Binder replacements against an actinomycete CTP pyrophosphohydrolase

A tyrosine following two glycines on a strand marked this site on the target, CTP pyrophosphohydrolase from Actinomycetes. The site also included small nonpolar residues and several acidic loops.

Target sequence: MATPHVAAGALFVNHEGHVLLVRPTYKQHWDIPGGYVEPGESPRDACVREVREELGLDISVGPMLVVDWAPADNEGDKLLFIFDGGVLTIEQERAIRFLDGELAEWRHVDVDAMATHVPARLDRRIRAAVTARDQGHAAYAEHGVAVPRLVDR

Starting minibinder, 81 residues: GRQSDPALASRVIALLGRMRRARRAARGDPELPAGVNAALLALRRSFPDPDSELSSEEKSPADDQELLEAHERAFEDVLRQ

Binding was never measured; all structures and outcomes here were computed.

Binder I13 lay against that tyrosine, target Y36, while arginines on the binder's first two helices faced acidic residues. Below, replaced residues are always the binder's and their contact partners the target's.

The first mutant, R27→H + S52→W, changed a loop arginine paired with D100 and a loop serine grazing H29. The predicted verdict was a large loss. No reliable pose emerged, so a lost salt bridge and an oversized tryptophan both remained possible causes.

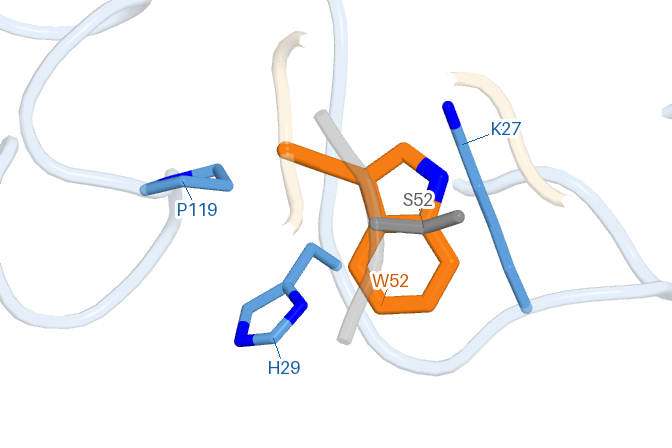
S52→W near target K27, H29 and P119, with the old side chain gray, the new orange and target residues blue. Each close-up shows one of several predicted models, with close polar atoms joined by dashes; a bond that most other predictions lack is treated as absent in the text.

In L41→V + D49→A, the helix 2 leucine had rested on E102, and the loop aspartate had paired with K27 near D31. Incorporating both was predicted to reduce affinity. V41 only brushed T25, A49 held no lasting contact, and the pose shifted. Binder R20 lost its bridges to target E50 and E53, which probably contributed.

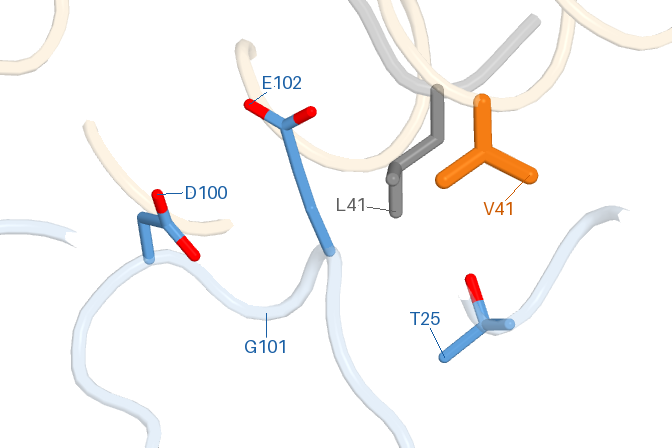
L41→V near target T25, D100 and E102.

R44→A + R45→P replaced two helix 2 arginines, the first lying on Y26 and bridging to E102, the second grazing Y26. In silico, affinity declined sharply relative to the starting design. The binder could not be placed reliably; losing the bridge, distorting the helix with proline, or both might explain that.

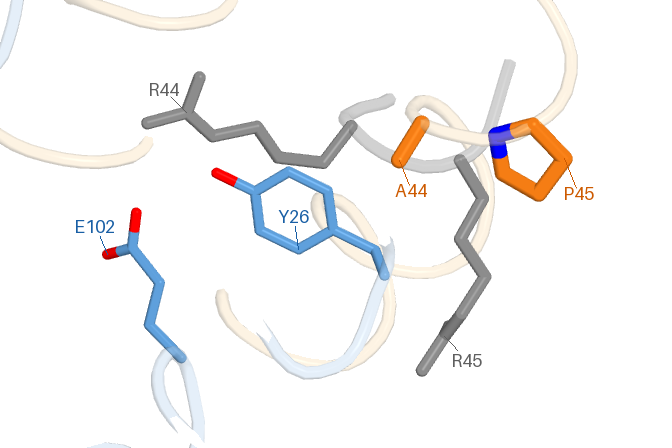
R44→A + R45→P near target Y26 and E102.

R20→K + P33→Y changed a helix 1 arginine bridging to target E50, E53 and E102, and a helix 2 proline without a stable partner. This mutant was modelled to bind more strongly and became the best design so far. K20 kept the E50 bridge, still near positively charged R49, while Y33 lay against D100 and hydrogen-bonded to it. That added contact may have helped, though neither replacement was tested alone.

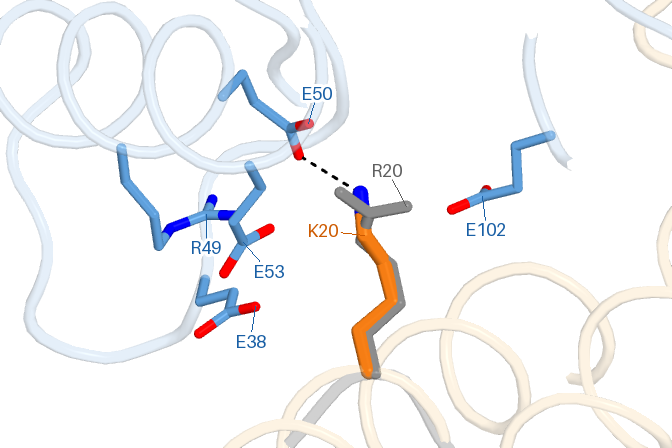
R20→K near target R49, E50, E53 and E102.

On that background came E53→P + D63→P, at loop positions that had, respectively, brushed P119 and touched nothing consistently. The mutant was a stronger predicted binder and was carried forward. The pose shifted, with P53 settling against A7, G35 and Y36, and P63 grazing N74. Proline plausibly suited that uncharged patch and stiffened the loop, but either replacement could have contributed.

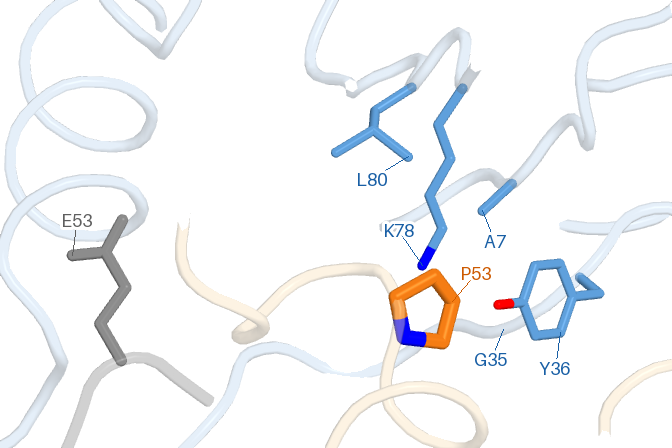
E53→P near target A7, G35 and Y36, with the old binder laid onto the new pose.

Before D5→N + D51→T, the helix 1 aspartate rested on N74 and the loop aspartate just reached Y36. The computed verdict was a gain, and both were kept. N5 added a hydrogen bond to N74, while T51 skimmed Y26 and Y36. An amide can donate hydrogen bonds where a carboxylate cannot, and shedding negative charge near acidic loops may also have helped.

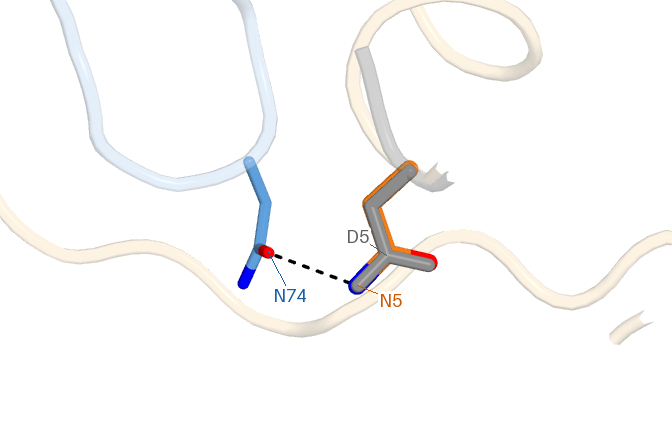
D5→N beside target N74.

L54→F + E58→D altered two loop residues. The leucine had nestled among A8, G9, I32, G34 and L80; the glutamate had touched H143 and made a backbone hydrogen bond with D73. The pair was predicted to leave affinity about unchanged. F54 added packing against A7, F81 and R125, while D58 lost H143. The pocket apparently had room for a ring.

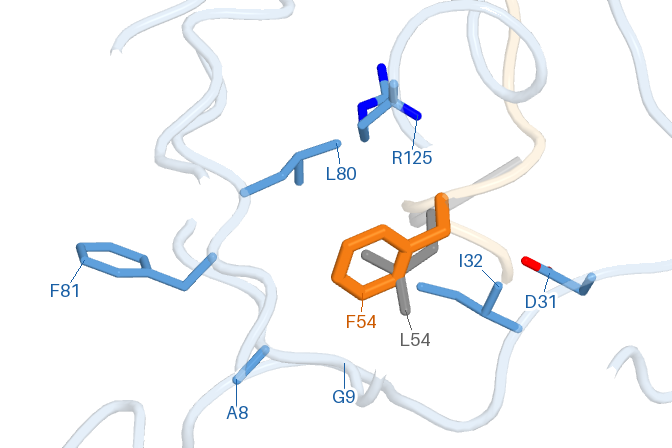
L54→F among target A8, I32, L80 and F81.

R24→P + L54→E replaced that same leucine and a helix 1 arginine bridging to target E38 and E53. Computed affinity fell far below that of the best design so far. There was no dependable pose. Burying a carboxylate in a nonpolar pocket and putting proline into a helix were both likely liabilities.

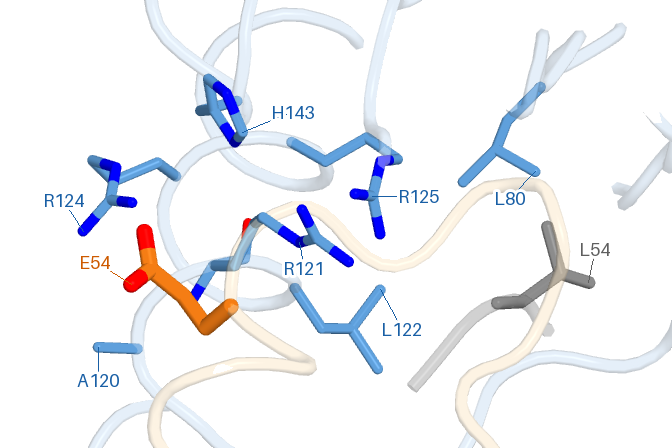
L54→E near target L80, L122 and R125, with the mutant laid onto the earlier pose.

I13→F + E58→D changed the helix 1 isoleucine lying on H5 and Y36, and the glutamate touching H143. This binder was modelled to bind about as strongly as the best design so far. F13 also reached E75 and K78, but D58 lost H143 and binder S56 lost its hydrogen bond to E75, perhaps offsetting the extra packing.

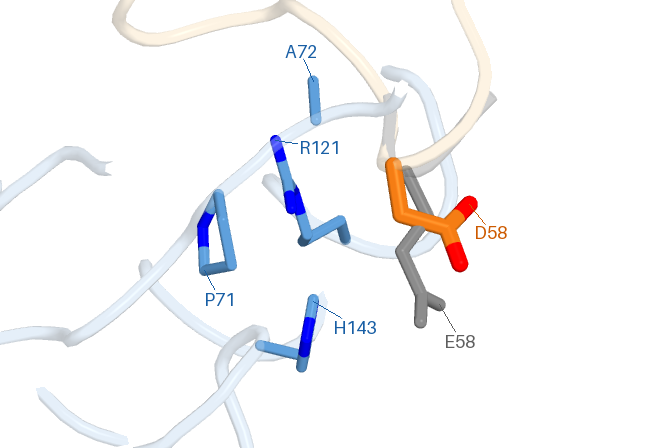
E58→D near target P71, A72, R121 and H143.

In Y33→R + A62→R, the tyrosine had hydrogen-bonded to D100 and the loop alanine had grazed N74. The mutant was essentially no different in predicted binding. R33 formed a salt bridge with D100, possibly a fair exchange, and R62 remained peripheral.

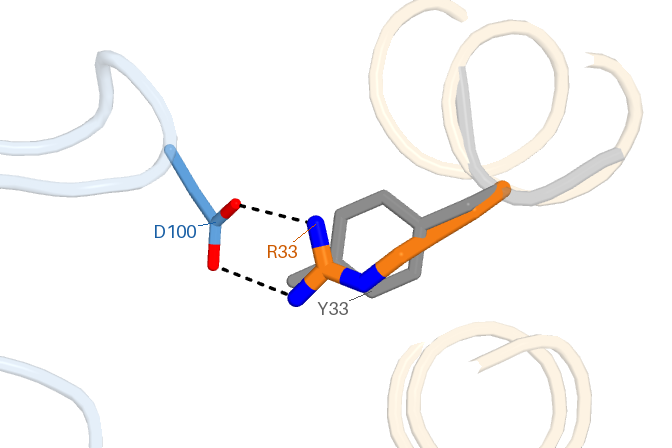
Y33→R beside target D100.

E57→D + E58→D shortened two loop glutamates, the first touching P119 and hydrogen-bonding with R121, the second contacting D73 and H143. The predicted verdict was neutral. D57 gained a salt bridge to R121, while the P119 and H143 contacts disappeared. Both residues kept their own backbone hydrogen bonds, which may have mattered more than side-chain length.

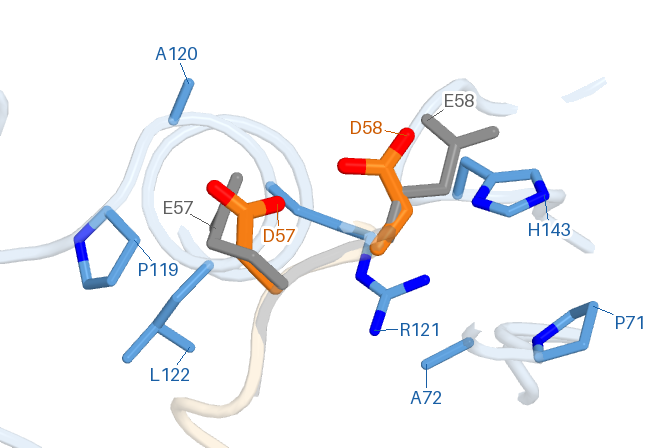
E57→D + E58→D near target P119, R121 and H143.

Y33→K + D49→Y replaced the tyrosine on D100 and a loop aspartate now close to the like charge of E75. Incorporating them was not expected to alter affinity appreciably. Each new residue only brushed its partner, so relief of repulsion may have balanced a lost hydrogen bond.

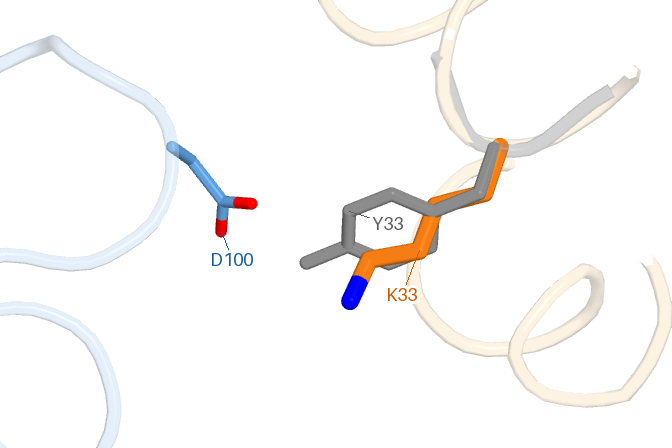
Y33→K beside target D100.

R23→N + P53→E changed a helix 1 arginine bridging to D100 and E102, and the proline against A7, G35 and Y36. In silico, affinity dropped steeply relative to the best design so far. N23 scarcely reached D100, and binder E53 lay against P119 and R121 instead. Losing the bridges and vacating the strand patch could each have been costly.

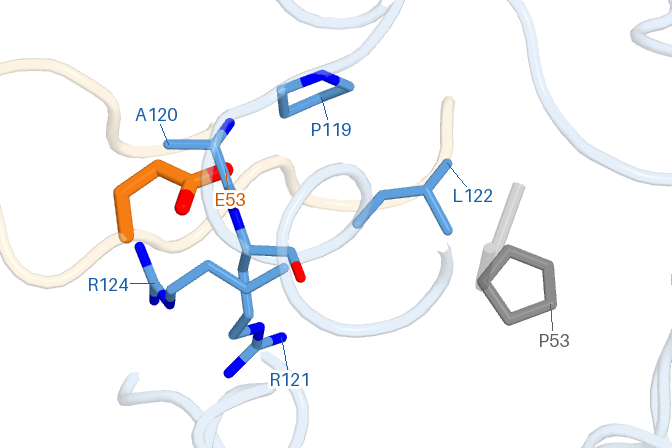
P53→E near target P119 and R121, with the old binder laid onto the new pose.

Y33→N + E58→D revisited the residues resting on D100 and H143. This binder was predicted to bind about as well as the best design so far. N33 had no lasting partner and D58 kept only its backbone bond to D73, suggesting that neither original side chain was essential here.

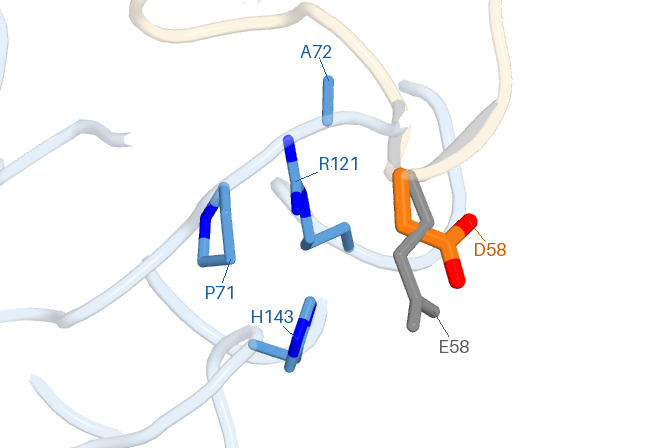
E58→D beside target P71, A72 and H143.

E58→K + A62→G changed the glutamate contacting D73 and H143 and the alanine grazing N74. Modelled binding was much the same as for the best design so far. K58 kept both contacts despite the charge reversal, and G62 still skimmed N74. Charge at position 58 seemed unimportant.

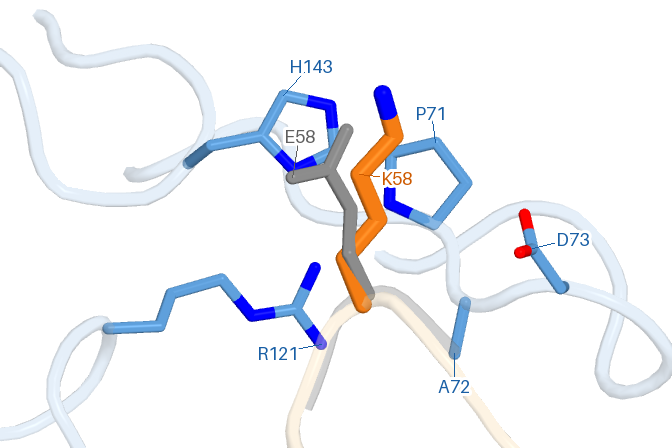
E58→K near target D73, R121 and H143.

R45→K + L54→F replaced the helix 2 arginine, now resting on Y26, and the pocket leucine. The computed verdict was neutral. K45 only grazed Y26, while F54 again reached A7 and F81, consistent with a pocket that tolerated extra bulk without clearly rewarding it.

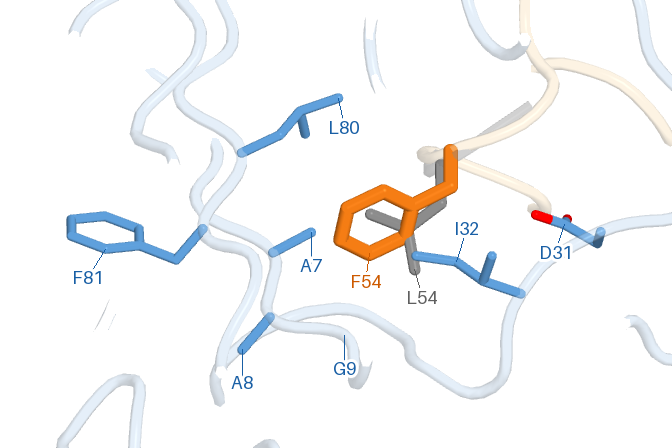
L54→F among target A7, I32, L80 and F81.

In N37→S + E57→D, the helix 2 asparagine had hydrogen-bonded to the backbone of D100, and the glutamate had contacted P119 and R121. Together they were predicted to leave affinity about level. S37 lost that hydrogen bond, while D57 added a salt bridge to R121, possibly compensating.

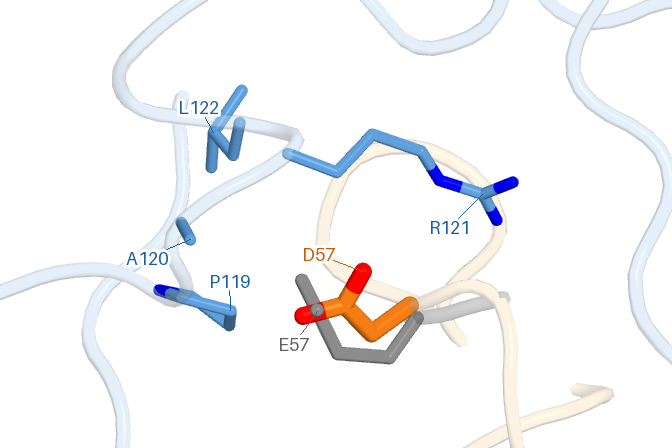
E57→D near target P119 and R121.

The best design overall carried D5→N + R20→K + P33→Y + D51→T + E53→P + D63→P. It had a confidently modelled interface and was predicted to bind far better than the start.

Final sequence: GRQSNPALASRVIALLGRMKRARRAARGDPELYAGVNAALLALRRSFPDPTSPLSSEEKSPAPDQELLEAHERAFEDVLRQ

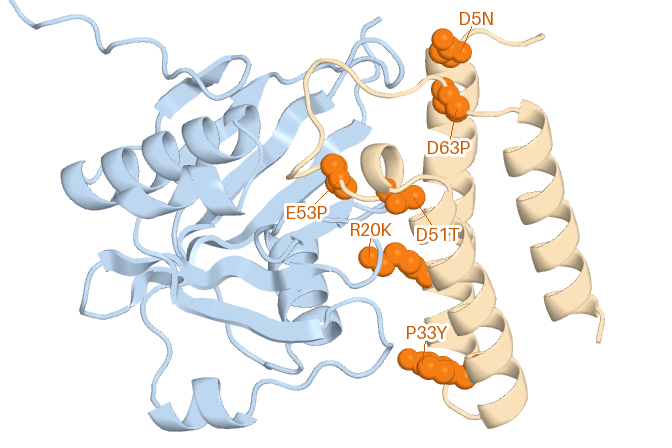
The final complex, with the target pale blue, the binder pale orange and side chains differing from the start as orange spheres.

The predictions favored positive helical side chains facing the target's acids: binder K20 and R24 toward target E38, E50 and E53, and binder R23 and R44 toward target D100 and E102. They also favored nonpolar packing, with binder I13 and P53 against target Y36 and leucine or phenylalanine at binder position 54 in the pocket beside target I32 and L80. An amide at binder position 5 appeared to suit target N74, while binder positions 33, 58 and 62 tolerated varied chemistry.

Because replacements came in pairs, individual blame remained an inference. Still, the predictions argued against stripping the bridging arginines, placing proline at helical positions 24 or 45, or putting acidic side chains at binder positions 53 and 54.